The target is a plasmid stabilization protein from Niveispirillum.

Target sequence: MPIAMKVVWRPAALADLSRLISHIAMDNPSAAARLSRRLRQAAENLPIFPYKGRVGAIPDTRELVTVQPYIIVYKVVPDENSLDVLRVWHAAQSRQEVD

Starting antibody Fv, with heavy and light chains each numbered sequentially: VH: EVQLLESGGGLVQPGGSLRLSCAASGFTFSLRSMNWVRQAPGKGLEWVSSINADDGSTYYADSLKGRFTISRDNSKNTLYLQMNSLRAEDTAVYYCARDRHIDFDIWGQGTLVTVSS VL: QSVLTQPPSASGTPGQRVTISCTGTSSDVGGLDDVSWYQQLPGTAPKLLIYGNSERASGVPNRFSGSKSGTSASLAISGLRSEDFADYYCGTLLFDTRRRVFGGGTRLEIK

The two are predicted to dock like this:
Amino acid sequence: MPIAMKVVWRPAALADLSRLISHIAMDNPSAAARLSRRLRQAAENLPIFPYKGRVGAIPDTRELVTVQPYIIVYKVVPDENSLDVLRVWHAAQSRQEVD
Amino acid sequence: EVQLLESGGGLVQPGGSLRLSCAASGFTFSLRSMNWVRQAPGKGLEWVSSINADDGSTYYADSLKGRFTISRDNSKNTLYLQMNSLRAEDTAVYYCARDRHIDFDIWGQGTLVTVSS
Amino acid sequence: QSVLTQPPSASGTPGQRVTISCTGTSSDVGGLDDVSWYQQLPGTAPKLLIYGNSERASGVPNRFSGSKSGTSASLAISGLRSEDFADYYCGTLLFDTRRRVFGGGTRLEIK
Repeated sequence: MPIAMKVVWRPAALADLSRLISHIAMDNPSAAARLSRRLRQAAENLPIFPYKGRVGAIPDTRELVTVQPYIIVYKVVPDENSLDVLRVWHAAQSRQEVD
Repeated sequence: EVQLLESGGGLVQPGGSLRLSCAASGFTFSLRSMNWVRQAPGKGLEWVSSINADDGSTYYADSLKGRFTISRDNSKNTLYLQMNSLRAEDTAVYYCARDRHIDFDIWGQGTLVTVSS
Repeated sequence: QSVLTQPPSASGTPGQRVTISCTGTSSDVGGLDDVSWYQQLPGTAPKLLIYGNSERASGVPNRFSGSKSGTSASLAISGLRSEDFADYYCGTLLFDTRRRVFGGGTRLEIK
């Protein structure tokens, strides 16, 4: 078996996720927990088909949109056998509107 | 040894054209996104253009739209920048740079482009 | 015009510690994306020092360190040596404009 790509969450992506989850948890802790698991699992599954996300707005990135309305921005670095999660944001809001 | 080596710089008149090349060695060129970054004399660094490894999509700084074209030839391990309609403000050292996780981990030594009458 | 603000110069004496700041202009920009730092020795190309806010690039001595808090990042250089005379640039992705950007650069002089 080839060695599976390592999914690496960059500091900015972890901060995005934490902010998003904390906001939801104020009103609905169980929904926040479910969303966190779905987002993490969606990212961990990317190595199966690393390029299934659409070409991202940011150069050299892709966007996974399967956990609506959230977007996982990631980058594939095949010669380092890694897939880096760069950002997580809400599709209905611009990045400028996210605290 | 990972190396990037730019060439093709020189003196050109305003309105002229120039094609820069960047020869890459020591890594699998086709797997890495590549960039051009420039630095006017005595000034700071300015990103110019990027080309994606996976699908060849290209990106440009707004100030350069329509005048510059980035391209690559993976069979020759070479990155290109076609510069048209050159202006005095395009005078700079032009570097090619390799992507790593959205930062530039390998840089060439640069090639000087001077746009002057 | 850079959206990342650095002091244009800094100075120190051999053996001292200096810090160079890099400040974004909004809570989301520069402050949310990872920051990198580049060293440019006189007459040479830039070289990556720090990526991911605080990770040293291969071969970079541990007297170079990086940090980030909010919209501000910092490069610290301890045990200053004469060979540290260089220009230092921070860099990041501008989230909303989809652009790679650099700070204006800081010239570090060793007195």

Structures and outcomes alike are computational: a prediction, not an assay, decides each verdict.

Heavy p.Tyr59Arg + p.Asp99Thr replaces a CDR-H2 tyrosine resting on target Pro59 and a CDR-H3 aspartate that pairs with target Lys75 but lies near target Asp60. Against the parent sequence (the best design so far), predicted binding is equivalent, and the parent stays. Heavy Arg59 keeps the proline contact, while heavy Thr99 only grazes Asp60 and Lys75. Losing an attraction and a repulsion together may cancel out.

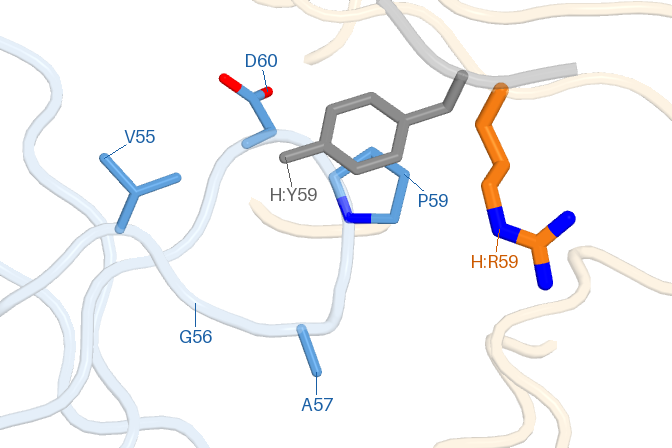
Heavy p.Tyr59Arg near target Gly56, Ala57, Pro59 and Asp60, with the old side chain gray, the new one orange and target residues blue. The close-ups each come from a single predicted structure, whose polar contacts are dashed; the text goes by what most predictions agree on, which may be fewer bonds.

Heavy p.Asn52Ser + light p.Val29Pro changes a CDR-H2 asparagine hydrogen-bonded to the target Asp60 backbone and a CDR-L1 valine without lasting contacts. The better predicted binder is the mutant, which becomes the parent sequence. Heavy Ser52 hydrogen-bonds to Asp60 itself, and light Pro29 makes no lasting contact. A compact hydroxyl may suit the carboxylate, or proline may stiffen its loop; the two effects are not separated.

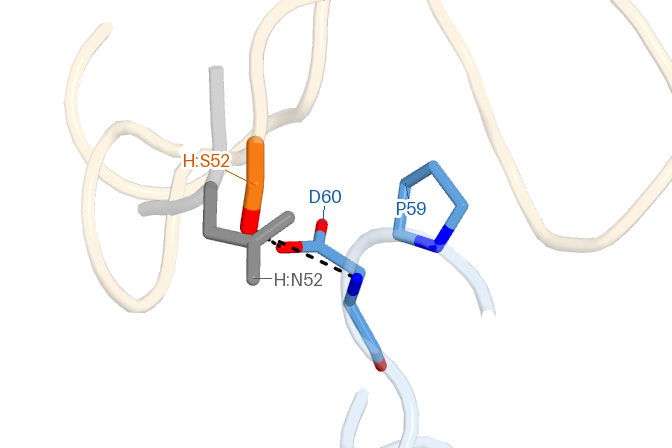
Heavy p.Asn52Ser beside target Pro59 and Asp60.

Heavy p.Ser52Pro + light p.Leu32Asp alters that serine, bonded to target Asp60, and a CDR-L1 leucine that does not engage the target. As modeled, the pair impairs binding and is dropped. Heavy Pro52 lies against target Pro59 but cannot donate a hydrogen bond. Light Asp32 pairs with target Arg19 and Arg87 while approaching target Asp16, so repulsion may add to the cost.

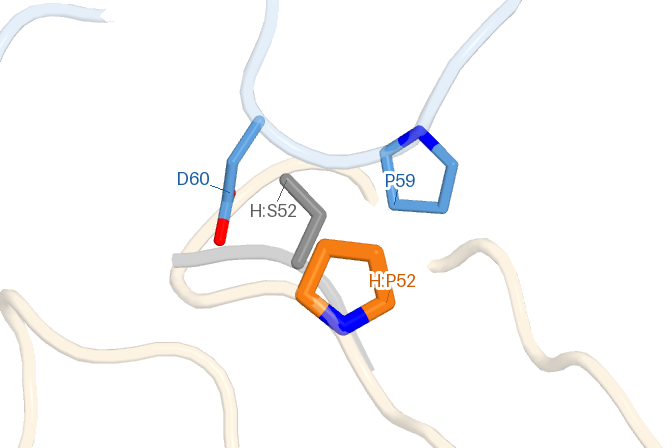
Heavy p.Ser52Pro beside target Pro59 and Asp60.

Light p.Gly52Arg replaces a CDR-L2 glycine that brushes target Arg10 and Pro11. Predicted binding is worse than for the parent sequence, which is kept. The arginine reaches target Asp84 but presses against Arg10, where like charges probably outweigh the new salt bridge.

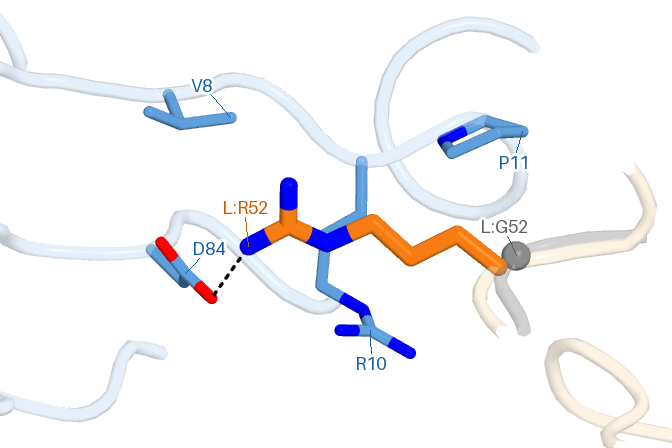
Light p.Gly52Arg near target Arg10, Pro11 and Asp84.

Heavy p.Asp103Ser + light p.Asp33Glu changes a CDR-H3 aspartate without stable contacts and a CDR-L1 aspartate paired with target Arg87. The parent sequence is by far the better predicted binder and stays. The mutant cannot be placed reliably, so contacts offer no explanation. Glutamate may be too long here, or heavy Asp103 may support its loop.

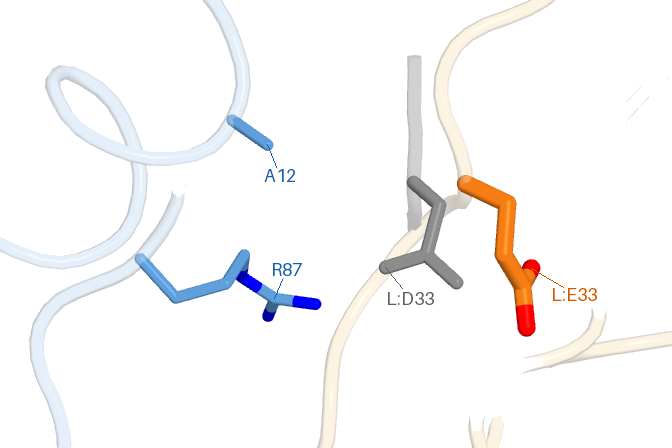
Light p.Asp33Glu near target Ala12 and Arg87.

Light p.Leu32Met exchanges the noncontacting CDR-L1 leucine for another hydrophobic residue. It appears to leave predicted binding essentially unaffected and is not retained. Methionine also stays clear of the target, which probably explains the tolerance.

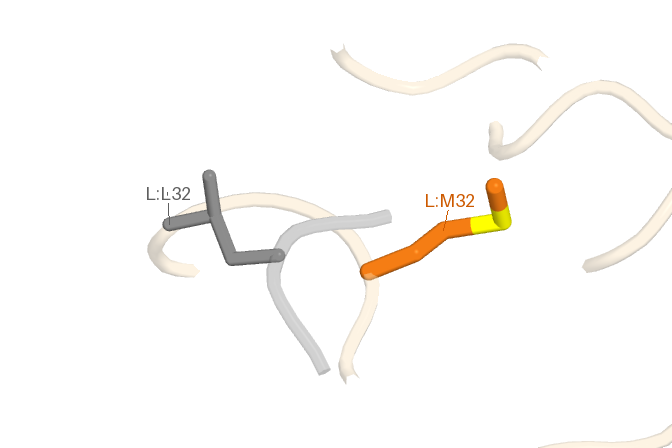
Light p.Leu32Met, with no target residue close enough to draw.

The next mutant is heavy p.Ala53Gly + p.Phe104Glu + light p.Asp33Glu + p.Asp34Phe. Heavy Ala53 bonds through its backbone to target Asp60, and heavy Phe104 has no lasting contact. Light Asp33 pairs with target Arg87, while light Asp34 pairs with target Arg10, touches Pro11 and hydrogen-bonds to the Ala12 backbone. Predicted binding is far worse, and the parent sequence stays. No dependable pose emerges. Loss of the light Asp34 carboxylate is one plausible cause among several.

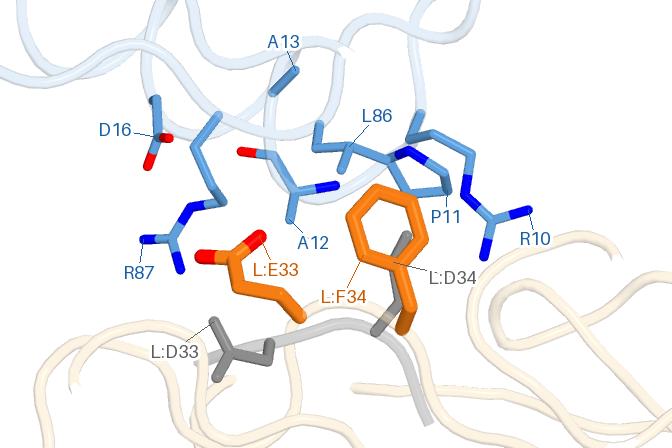
Light p.Asp34Phe + p.Asp33Glu, laid onto the parent's pose, near target Arg10, Pro11, Ala12 and Arg87.

Heavy p.Leu31Asn replaces a CDR-H1 leucine lying against target Pro78 and Asp79. Of the two, the parent sequence is predicted to bind better and is kept. Asparagine hydrogen-bonds to Asp79 but leaves Pro78, and heavy Arg32 loses its salt bridge to target Glu80. In this background, the new bond apparently does not repay those losses.

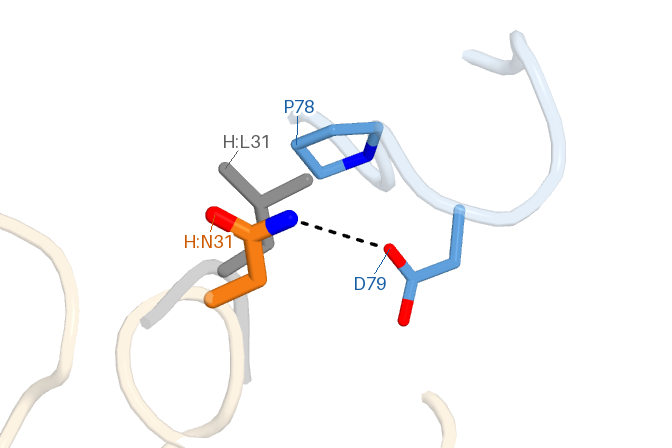
Heavy p.Leu31Asn beside target Pro78 and Asp79.

Heavy p.Asp54Trp replaces a CDR-H2 aspartate that pairs with target Arg62 and bonds through its backbone to target Asp60. As modeled, it severely impairs binding and is discarded. The pose is uncertain, but tryptophan cannot form the salt bridge and may also crowd the site.

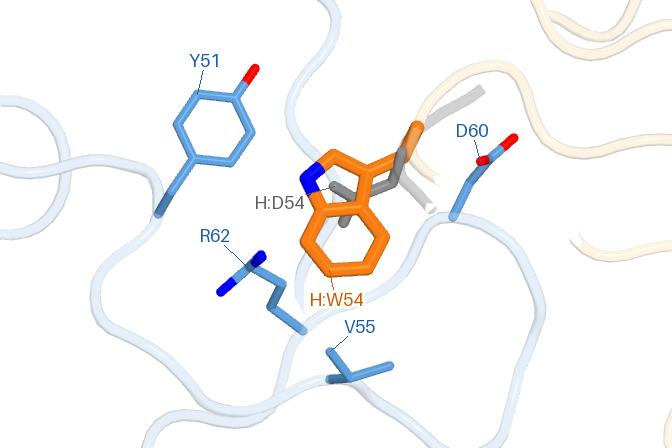
Heavy p.Asp54Trp near target Tyr51, Val55, Asp60 and Arg62.

Heavy p.Ser33Lys + p.Ser52Lys + light p.Asp34Ile + p.Arg98Asp alters both serines bonded to target Asp60, the aspartate at target Arg10, Pro11 and Ala12, and a CDR-L3 arginine against target Ala57 and Ile58. Predicted binding is far below that of the parent sequence, which remains. No reliable complex is obtained. Lysines complement Asp60 in charge but may not fit, although no single mutation can be blamed.

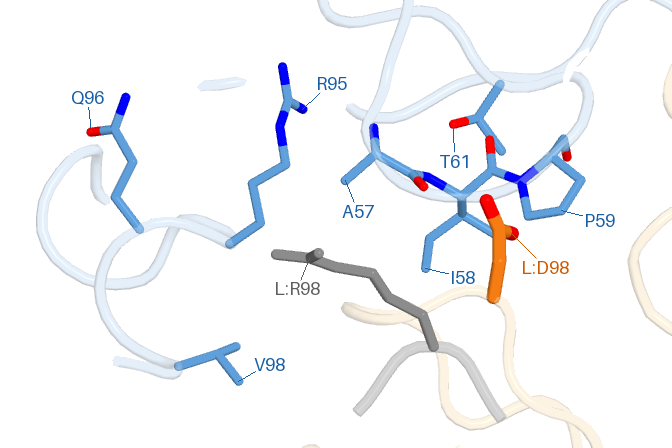
Light p.Arg98Asp, laid onto the parent's pose, near target Ala57, Ile58, Arg95 and Gln96.

Heavy p.Ser52Asn + light p.Asp34Glu reverts a serine bonded to target Asp60 and lengthens the aspartate engaging target Arg10, Pro11 and Ala12. The better predicted binder is the parent sequence, so neither mutation is kept. Heavy Asn52 bonds to the Asp60 backbone again. Light Glu34 retains only the Arg10 salt bridge, suggesting that length matters as well as charge, though the reversion may contribute.

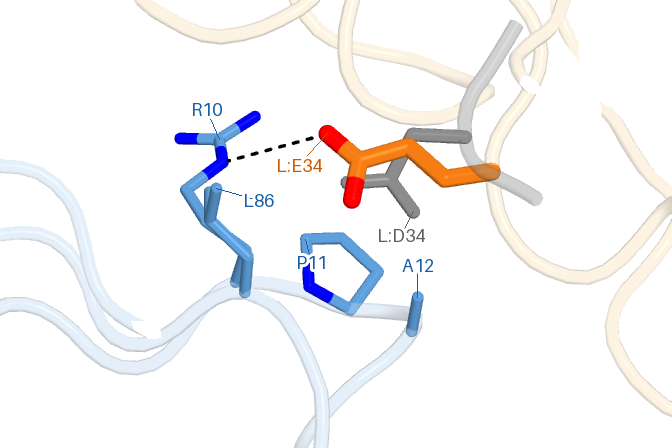
Light p.Asp34Glu near target Arg10, Pro11 and Ala12.

Heavy p.Leu31Gly + p.Ser33Tyr changes the CDR-H1 residues that rest on target Pro78 and Asp79 and hydrogen-bond to target Asp60, respectively. The pair appears to impair predicted binding greatly and is rejected. The binding mode is unresolved; glycine offers no side chain for packing, and tyrosine may be too bulky beside Asp60.

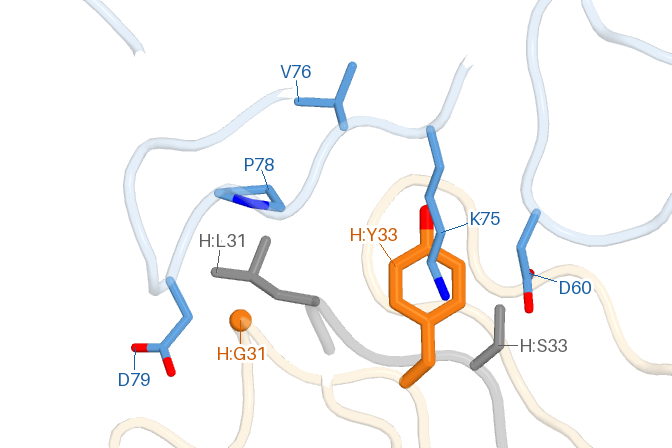
Heavy p.Ser33Tyr + p.Leu31Gly near target Asp60, Lys75, Pro78 and Asp79.

Heavy p.His101Arg replaces a CDR-H3 histidine that hydrogen-bonds to target Asp84 and, through its backbone, to target Lys75. Predicted binding is far better, and the mutant becomes the parent sequence. Arginine keeps the backbone bond, lies along target Val77 and forms salt bridges with target Glu80 and Asp84, while heavy Arg100 releases Glu80. Its reach and dependable positive charge probably suit this acidic patch.

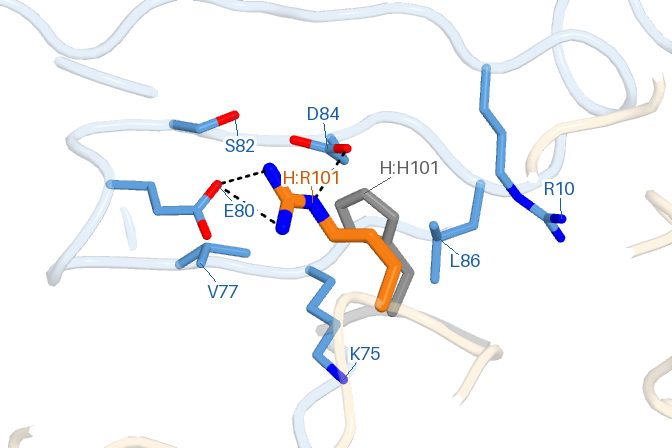
Heavy p.His101Arg near target Lys75, Val77, Glu80 and Asp84.

Heavy p.Leu31Asn + p.Ala53Ser + p.Ile102Leu + light p.Asp33Gly follows. Heavy Leu31 rests on target Pro78 and Asp79, heavy Ala53 and Ile102 only skim target Asp60 and Arg10, respectively, and light Asp33 pairs with target Arg10 and Arg87. The better predicted binder is the mutant, now the parent sequence. Heavy Asn31 bonds to Asp79 while keeping Pro78, heavy Ser53 hydrogen-bonds to Asp60, and heavy Leu102 settles against target Lys75 and Leu86. These gains may together offset the salt bridges that light Gly33 gives up. Since p.Leu31Asn alone was unfavorable, it either depends on context or is carried by the others.

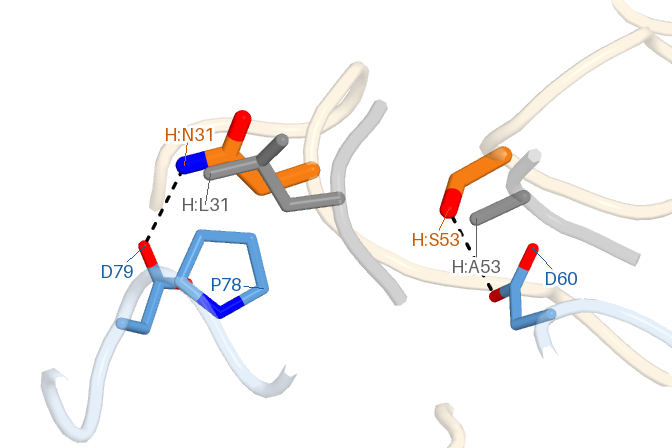
Heavy p.Leu31Asn + p.Ala53Ser near target Asp60, Pro78 and Asp79.

Heavy p.Ser33Lys + light p.Pro29Tyr replaces the serine bonded to target Asp60 and a proline that now touches target Trp89 and Gln93, its backbone bonded to Arg87 and Trp89. As modeled, binding is greatly impaired, and the parent sequence stays. Heavy Lys33 meets target Pro59 instead of Asp60, and heavy Asp54 loses target Arg62. Light Tyr29 gains a hydrogen bond to Gln93 but loses the backbone bond to Trp89. Either larger side chain could be displacing its loop.

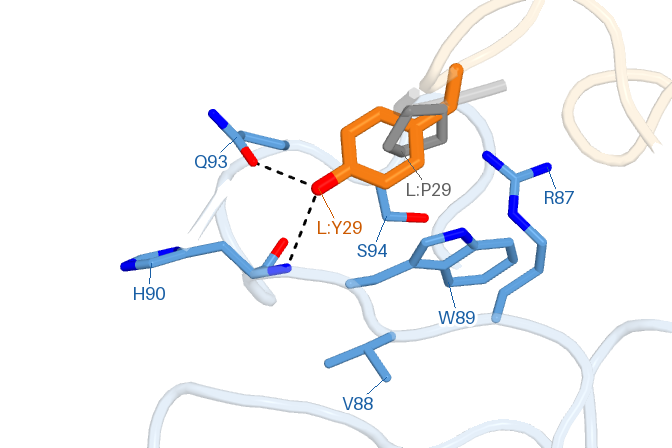
Light p.Pro29Tyr near target Arg87, Trp89, Gln93 and Ser94.

Heavy p.Ser33Ala + light p.Leu93Gln changes the same serine at target Asp60 and a CDR-L3 leucine against target Ile58. Predicted binding is better, and the mutant becomes the parent sequence. Heavy Ala33 bonds to Asp60 through its backbone, light Gln93 keeps Ile58, and light Phe95 gains target Ala57 and Thr61. Closer packing may explain the improvement, with small size at heavy 33 seemingly mattering more than a hydroxyl.

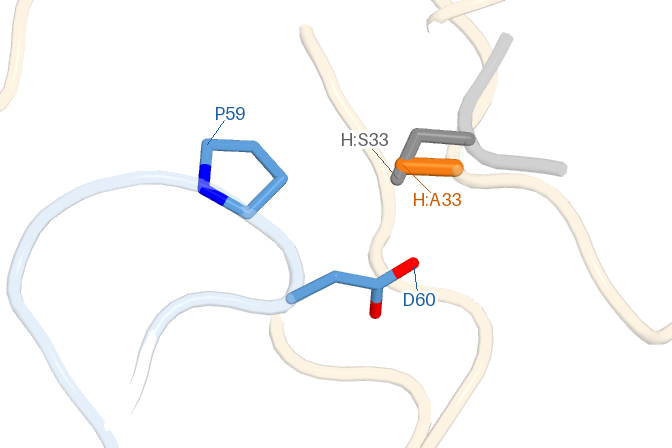
Heavy p.Ser33Ala beside target Pro59 and Asp60.

The next mutant is heavy p.Thr28Val + p.Asp54Ala + p.Arg101Lys + light p.Phe95Leu. Heavy Thr28 grazes target Asp79, heavy Asp54 pairs with target Arg62, and heavy Arg101 engages target Val77, Ser82 and Asp84. Light Phe95 spans target Ala57, Ile58, Thr61, Val73, Arg87 and Trp89. The parent sequence is much the better predicted binder and is retained. Heavy Val28 remains marginal, and heavy Ala54 forfeits the salt bridge. Heavy Lys101 pairs with target Glu80 and Asp84 but leaves Val77 and Ser82, while light Leu95 misses Ala57, Thr61 and Val73. These losses probably accumulate.

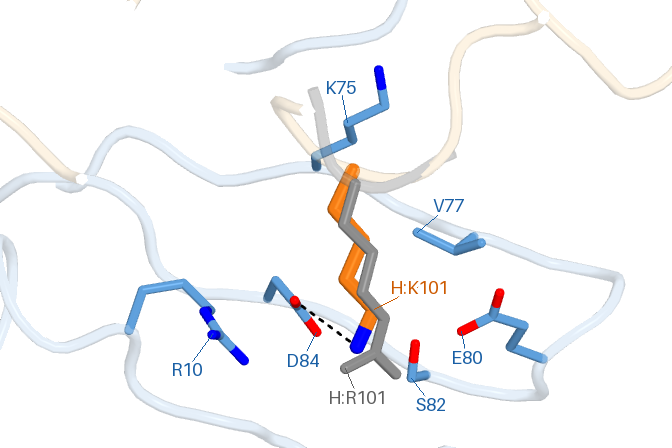
Heavy p.Arg101Lys near target Arg10, Val77, Glu80, Ser82 and Asp84.

The best design carries heavy p.Leu31Asn + p.Ser33Ala + p.Asn52Ser + p.Ala53Ser + p.His101Arg + p.Ile102Leu + light p.Val29Pro + p.Asp33Gly + p.Leu93Gln. It has a confidently modeled interface and is predicted to bind far better than the starting antibody.

Final sequence: VH: EVQLLESGGGLVQPGGSLRLSCAASGFTFSNRAMNWVRQAPGKGLEWVSSISSDDGSTYYADSLKGRFTISRDNSKNTLYLQMNSLRAEDTAVYYCARDRRLDFDIWGQGTLVTVSS VL: QSVLTQPPSASGTPGQRVTISCTGTSSDPGGLGDVSWYQQLPGTAPKLLIYGNSERASGVPNRFSGSKSGTSASLAISGLRSEDFADYYCGTQLFDTRRRVFGGGTRLEIK

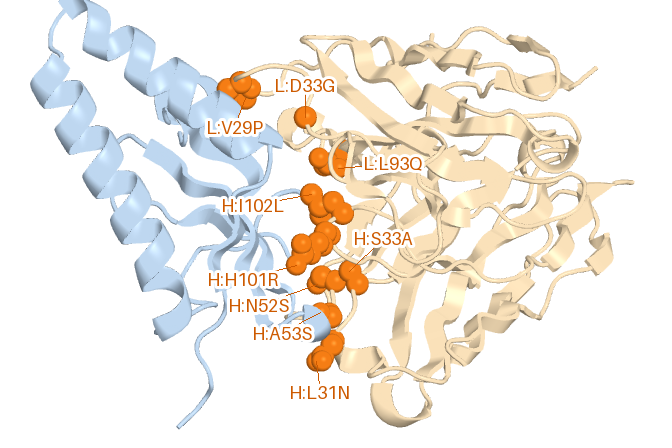
The final complex, with the target pale blue, the binder pale orange and side chains that differ from the start as orange spheres.

The predictions most clearly favor arginine at heavy 101, reaching across target Val77 to Asp84, and aspartate at heavy 54, facing target Arg62. Both positions were tested singly; most other preferences are inferred from combinations. Around target Pro59 and Asp60, the favored side chains are small: alanine at heavy 33 and serines at heavy 52 and 53. Heavy Arg32, Asp99 and Arg100 complement target Asp79, Lys75 and Glu80, respectively, and heavy Leu102 covers target Leu86. In the light chain, the predictions favor a short acid at 34 beside target Pro11 and Ala12, proline at 29 against target Trp89, and an aromatic ring at 95 between target Ile58 and Trp89.

They disfavor bulk at heavy 33 and 54, arginine at light 52 beside target Arg10, and, less certainly, lengthening light Asp33 or Asp34 to glutamate. A new salt bridge appears to be a poor bargain when it also brings like charges together.